A surface that mixes exposed hydrocarbon with charged side chains poses a double problem: a binder must cover the nonpolar groups without stranding the charges away from water. The target here, UPF0102 protein AVO35_11590 from the FCB group, presented such a surface across a helix, a strand and neighboring loops. Its partner was a helical minibinder of 93 residues.

Target sequence: MSDLSAEAESFVCGWLEERGWSVLCRNFRTRRAEIDLIAAREDITAFVEVKFAGDGSRTIALEKIDSVKQSRIVRGALAYLSANPASGQVRFDVAVVRGSSGDMRMGEYIEDAFRPGID

Starting binder: MLSEEERRKLAHAAFQFFLEALKEAKELAEKDASREEKKAFLLEVFKIAKEAMKKLPPDMRNYRKVATYLYFYGEDVFDDEELAEEVWEEVMQ

Modelled complex:
Amino acid sequence: MSDLSAEAESFVCGWLEERGWSVLCRNFRTRRAEIDLIAAREDITAFVEVKFAGDGSRTIALEKIDSVKQSRIVRGALAYLSANPASGQVRFDVAVVRGSSGDMRMGEYIEDAFRPGID
Amino acid sequence: MLSEEERRKLAHAAFQFFLEALKEAKELAEKDASREEKKAFLLEVFKIAKEAMKKLPPDMRNYRKVATYLYFYGEDVFDDEELAEEVWEEVMQ
């Protein structure tokens, strides 16, 4: 489980890099929050939640991140941005990884999966 | 009447406001601002955000989320949990 999660994160890093993103940080943690991946391209900084769904789960990829999880992600982003100001847009994305160990593929990459403002 | 794209742009603009407030909070902490100055800052951010939200559709007026950001600033930037709690109670009353 955790091994597959770490492999999925590594896969997403490579996938993003192939598309021009620079991966700034992996597994950013504070006492109260955790961010899987932080990446930048041009003037966009993306905070990316990585989900490993395998090949048999078609519903997990579409589940909305609940408000508690969103708050924790935003809190982590605020902690990161306090030390590393972004010059442009901040975005919260979800990467859904499918496949199996040693043979992973991007199932779905959801840009702007939730809005961190006052909605 | 707002489209989904317009709502998304407004939400991102609101987050930019909180990022600017975060920068200002950090500057206050670095200057060793007094507790009273830190509290006044957080209350002013809430006041500005509250007034701006009156111009938004009702379903986008999440005053509790604004208060949550202020709580994070009090706790995480000012390192003052009691101040964070005090501000929360004042703005949520």

All structures and outcomes were computed from models of the interface, not measured. Each design was made from the running best, initially the starting binder, and compared with it. Replacements always refer to the binder.

The first design was F15H/E75D. In the binder's first helix, F15 lay against target L78, V90, F92 and P116; in its third, E75 formed salt bridges with target R32 and R75. The pair appeared strongly detrimental to predicted binding and was dropped. No reliable bound structure emerged. A polar imidazole probably suited the nonpolar patch poorly, although the shorter acid could also have contributed.

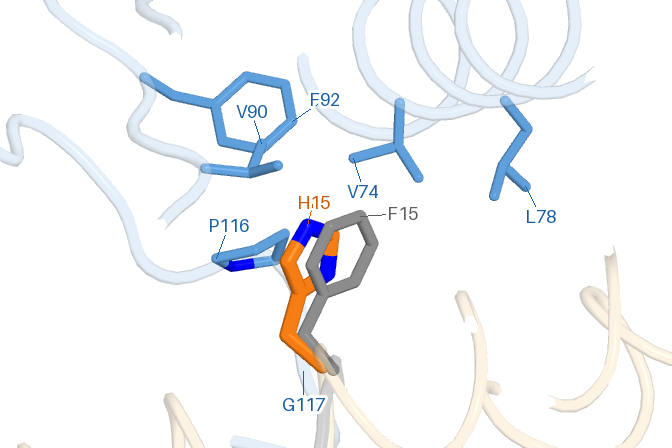
F15H laid onto the earlier pose near target L78, V90, F92 and P116, with the old side chain gray, the new one orange and target residues blue. Here and below, any dashes link polar atoms that lie close in one sampled model; only those that persist from model to model count as bonds in the text.

E75K reversed the charge of the binder glutamate that paired with target R32 and R75. Its predicted effect on binding was neutral, and it was not kept. The lysine sat near the like charge of target R32, while binder A11 gained contact with target P116 and binder Y69 lost its hydrogen bond there. Either the salt bridges were worth little or small shifts compensated for them.

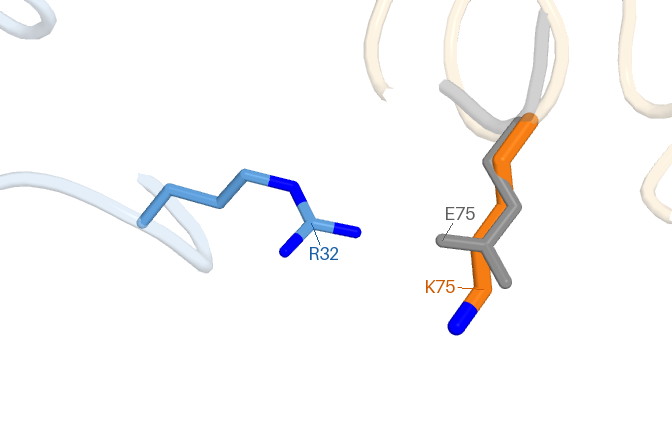
E75K beside target R32, with the old binder laid onto the new pose.

F15H/L56F replaced the ring on the target's nonpolar patch together with a loop leucine that touched target I118. Scoring placed its predicted binding far below the running best. The model could not settle on a complex. F15H was common to this design and the first, which cast suspicion on it without isolating it.

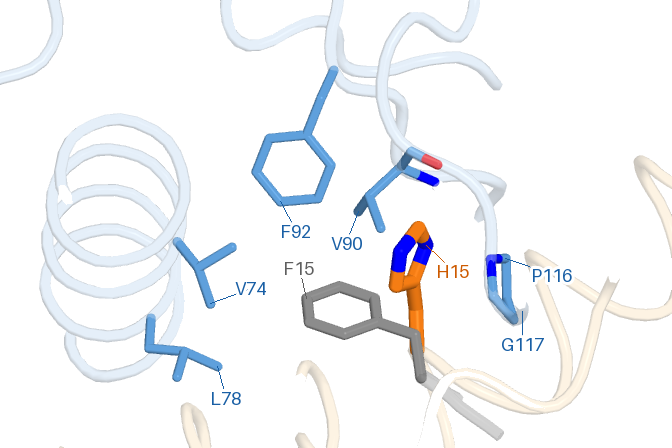
F15H near target L78, V90, F92 and P116.

Y69F/F72L altered the binder's third helix, where Y69 touched target V74 and L78 and hydrogen-bonded to the backbone of target P116, and F72 rested against target R75. The complex was predicted to be much looser than with the running best. Its geometry was uncertain, so the loss of a hydroxyl could not be separated from the loss of a ring.

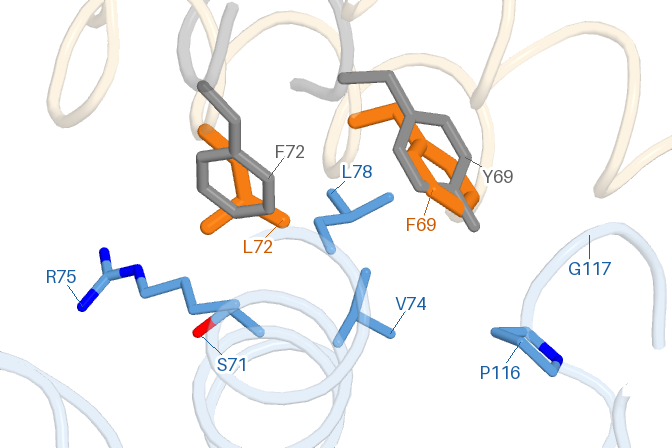
Y69F/F72L near target V74, R75, L78 and P116.

In A11S/F72L, the replaced residues both lay against target arginines, A11 in the first helix against R115 and F72 against R75. The prediction was a binder less potent than the running best. No dependable pose was found. An aromatic face can lie along an arginine's flat guanidinium group as leucine cannot, a possible explanation, though the serine remained a confounder.

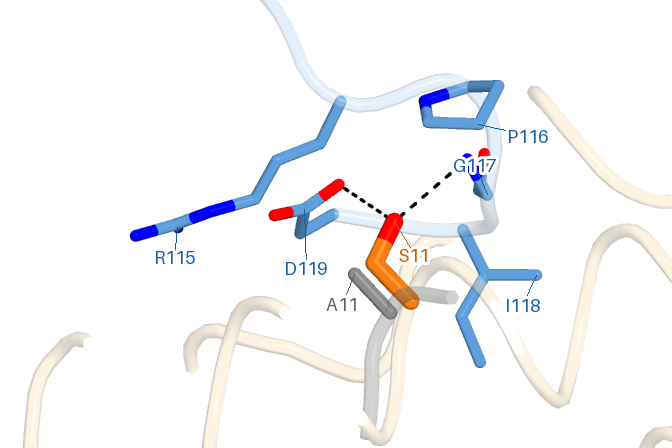
A11S beside the target loop from R115 to D119.

L19I/F72V replaced a first-helix leucine touching target L81 and the ring beside target R75. It appeared highly detrimental to modelled binding. The binder could not be placed with confidence. Both new side chains branch at the beta carbon, which helices accommodate less readily, and valine has little reach; either replacement might have been responsible.

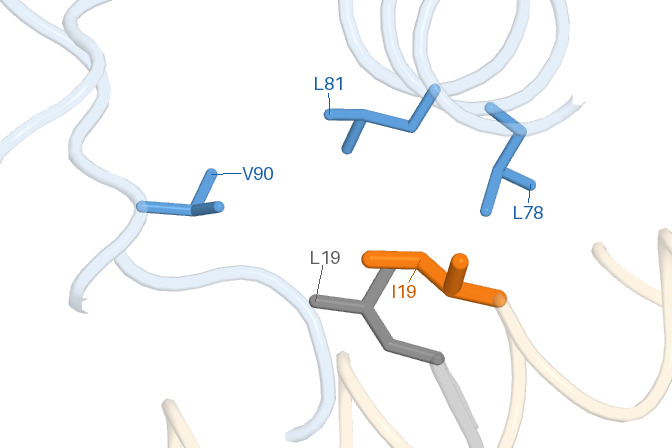
L19I near target L78, L81 and V90.

A14P/Y69R changed a first-helix alanine touching target I118 and the tyrosine that met target V74, L78 and P116. The predicted effect was very unfavorable, and the starting binder remained the running best. There was no trustworthy complex to inspect. Proline interrupts a helix's hydrogen bonding, and arginine would bring charge to nonpolar neighbors, so both were plausible causes.

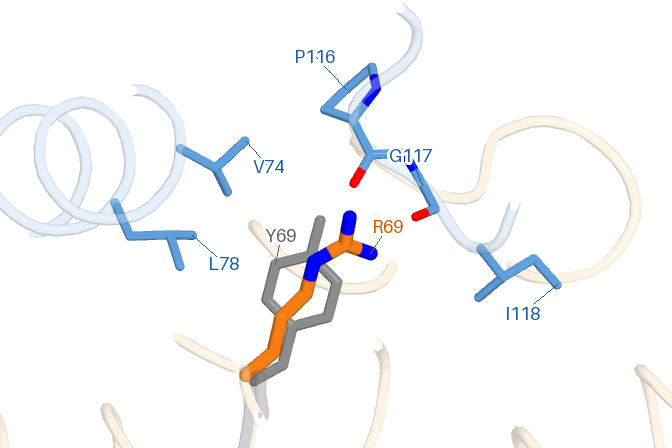
Y69R laid onto the earlier pose near target V74, L78 and P116.

F72W enlarged the binder ring that rested against target R75. Scoring put its predicted binding far above the running best, and it was carried forward. The tryptophan kept that contact and also reached target S71 and L78, although binder L56 lost touch with target I118. The broader indole probably covered more of the target helix while still offering the arginine an aromatic face.

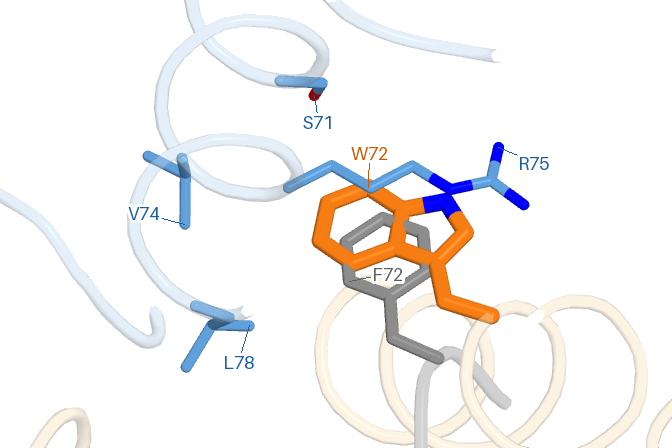
F72W near target S71, V74, R75 and L78.

L19N replaced a binder leucine that now touched both L78 and L81 of the target. The modelled complex was much looser than with the running best. Asparagine retained L81 but lost L78, and a new contact between binder W72 and target V74 did not make up the difference. A polar amide was probably a poor substitute for leucine's close nonpolar fit.

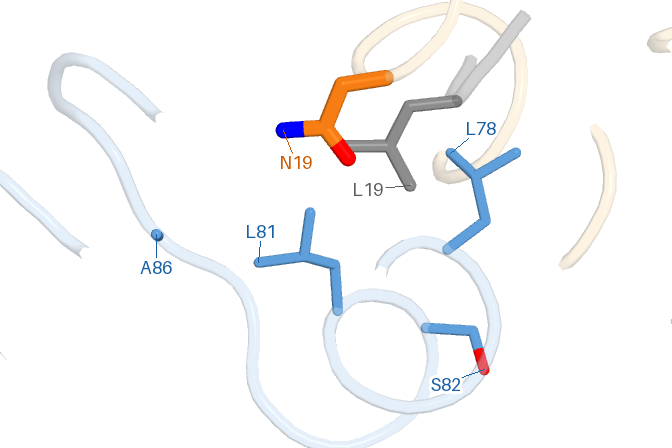
L19N near target L78, L81 and S82.

L19F/E75H replaced the same leucine and the glutamate bridging target R32 and R75. The binder was predicted to be far less potent than the running best. Its placement was unresolved. Since E75K had been tolerated earlier, the bulkier residue at binder position 19 was the likelier cause.

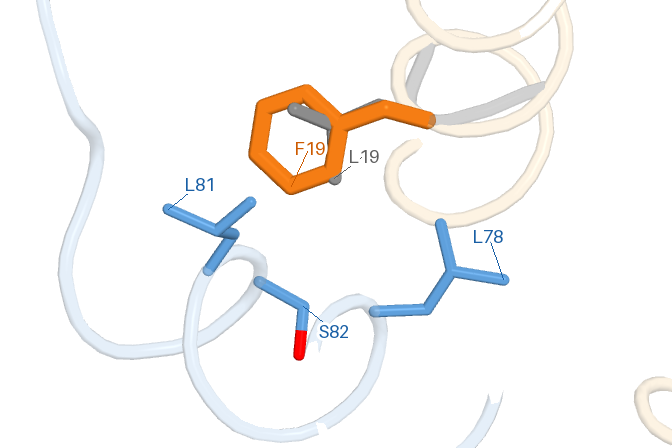
L19F laid onto the earlier pose near target L78, L81 and S82.

A52G/W72F changed a second-helix alanine with no persistent target contact and the tryptophan spanning target S71, R75 and L78. It appeared severely detrimental to predicted binding. Glycine likewise stayed clear of the target, and phenylalanine reached only R75. Undoing F72W probably explained much of the loss, though glycine may also have weakened its helix.

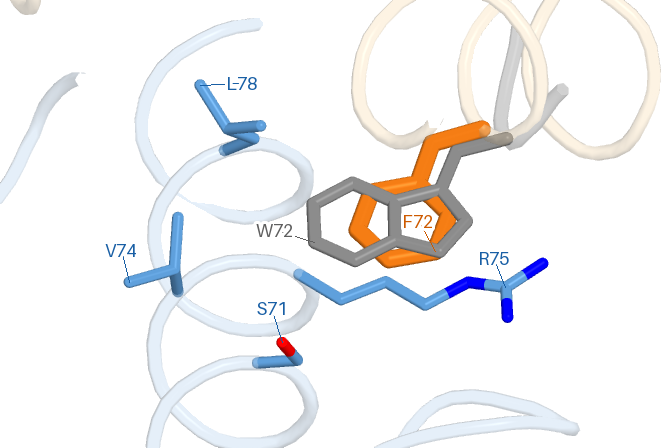
W72F near target S71, R75 and L78.

A11N/W72N put amides in place of the alanine against target R115 and that same tryptophan. The computed effect on binding was unfavorable, and the design was set aside. Binder N11 hydrogen-bonded to the backbone of target I118 and D119 and to the D119 side chain, which also gained a salt bridge from binder R7. Binder N72 hydrogen-bonded to target R75 but lost S71 and L78. The added polar contacts apparently did not repay the loss of the indole.

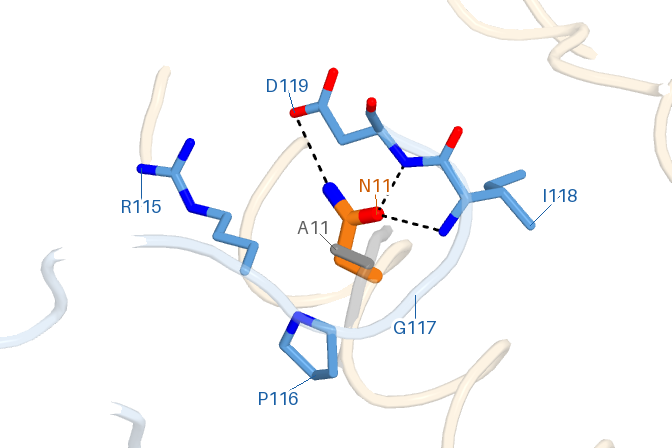
A11N beside target R115, G117, I118 and D119.

R8F/F18P altered the first helix, where R8 paired with target D112 while lying near the like charge of target R115, and F18 only grazed target I118. Its predicted binding fell far below the running best. No credible arrangement was obtained. Removing the salt bridge and putting proline inside a helix could each have been costly.

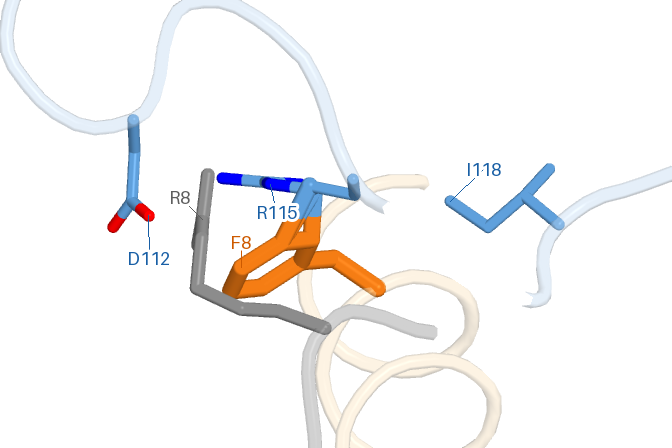
R8F near target D112, R115 and I118.

L19T shortened the binder side chain lying against target L78 and L81. The complex was expected to be much looser than with the running best. As with asparagine, only the L81 contact survived, and binder W72 picked up target V74. Threonine, short and partly polar, presumably could not fill the space that leucine had occupied.

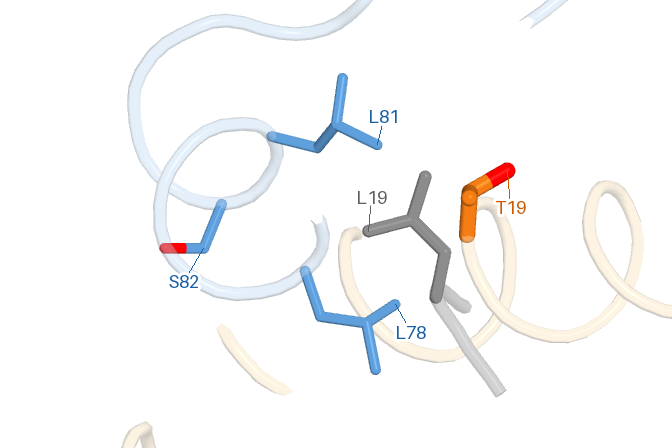
L19T near target L78, L81 and S82.

L19F, now by itself, replaced that leucine between target L78 and L81. The model suggested a far less potent binder than the running best. Yet phenylalanine kept both contacts, and binder L56 regained target I118, so the contacts did not explain the result. Taken with the smaller replacements, it implied that the position needed leucine's shape as well as its nonpolar character.

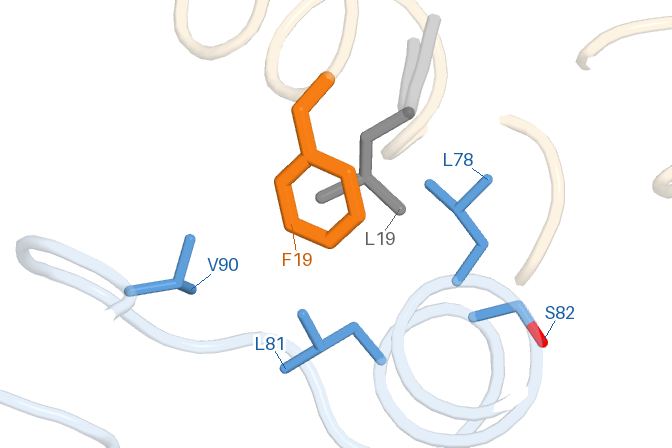
L19F near target L78, L81, S82 and V90.

Y69F removed the hydroxyl from a binder tyrosine that, in the running best, touched target V74, L78 and G117 and hydrogen-bonded to the G117 backbone. It appeared inconsequential for predicted binding and was not adopted. The ring kept V74 and L78 but lost G117. The hydrogen bond therefore seemed dispensable, which pointed toward F72L as the greater liability in the earlier Y69F/F72L.

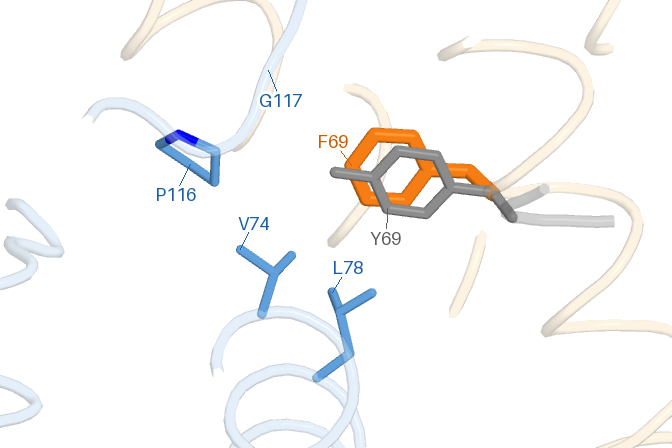
Y69F near target V74, L78, P116 and G117.

H12Y/T68N replaced a first-helix histidine, which touched target P116 and hydrogen-bonded to the backbone of target V90, and a third-helix threonine with no lasting target contact. The predicted effect was favorable, and both replacements were carried forward. Tyrosine preserved the histidine's interactions and also lay against target V90 and F92, while asparagine stayed off the target. Elsewhere, binder F15 gained target A77 and binder W72 lost target S71, among other shifts. Wider coverage of the nonpolar strand residues was a plausible reason, but neither replacement was tested alone.

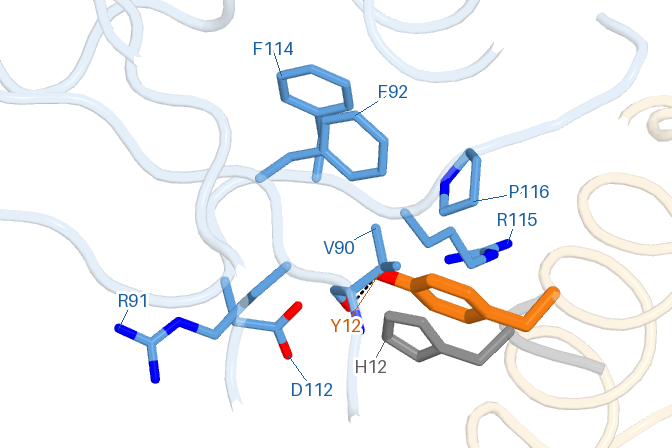
H12Y near target V90, F92 and P116.

Q16R/K65L changed a first-helix glutamine that made no regular target contact and a third-helix lysine that hydrogen-bonded to target S71 and the backbone of target D119. Scoring placed its predicted binding above the running best, and both were kept. Arginine remained unengaged, and leucine only brushed target G117 and I118. However, binder A11 and M60 now touched target I118, while binder W72 lost target A79. The loop may have settled into a better nonpolar fit, but the new side chains' own contacts explained little, and credit could not be divided.

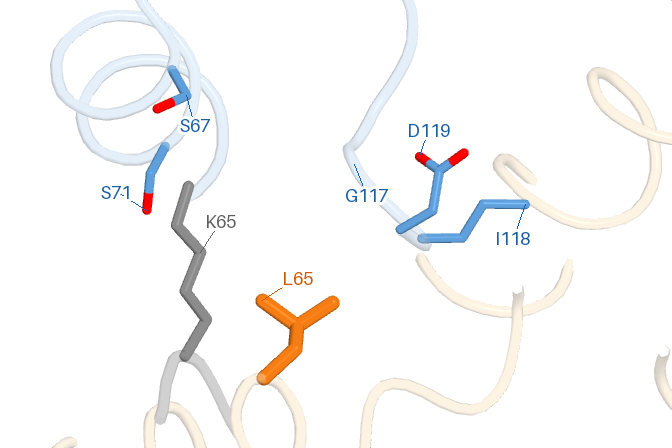
K65L near target S71, G117, I118 and D119.

This design was the best overall. It carried H12Y/Q16R/K65L/T68N/F72W, had a confidently modelled interface, and was predicted to bind far better than the starting binder.

Final binder: MLSEEERRKLAYAAFRFFLEALKEAKELAEKDASREEKKAFLLEVFKIAKEAMKKLPPDMRNYRLVANYLYWYGEDVFDDEELAEEVWEEVMQ

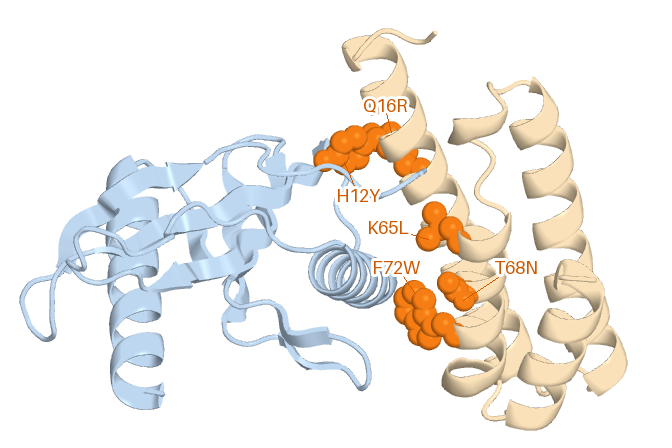
The final complex, with the target pale blue, the binder pale orange and the side chains that differ from the start as orange spheres.

The predictions favored a binder that covered the target's nonpolar surface with closely fitting side chains. Binder position 72 called for tryptophan, which in the final model touched target R32, R75 and L78. Position 19 called for leucine against target L78, L81 and S82, with both smaller polar residues and a larger ring disfavored. Binder F15 sat centrally among target V74, A77, L78, L81, V90, F92 and P116, and tyrosine at binder position 12 extended that cover, although the evidence for both came from paired replacements. Binder Y69 could spare its hydroxyl while keeping its ring against target L78.

Around this core, binder E4, R7, R8 and D76 paired with target R115, D119, D112 and R31/R32, respectively. Polar contacts were a weaker guide, however: binder E75 tolerated charge reversal, and the best design had given up the hydrogen bonds of binder K65. The predictions favored preserving the nonpolar fit first, and avoiding polar residues in the core, smaller side chains at position 72 and, more tentatively, proline within the first helix.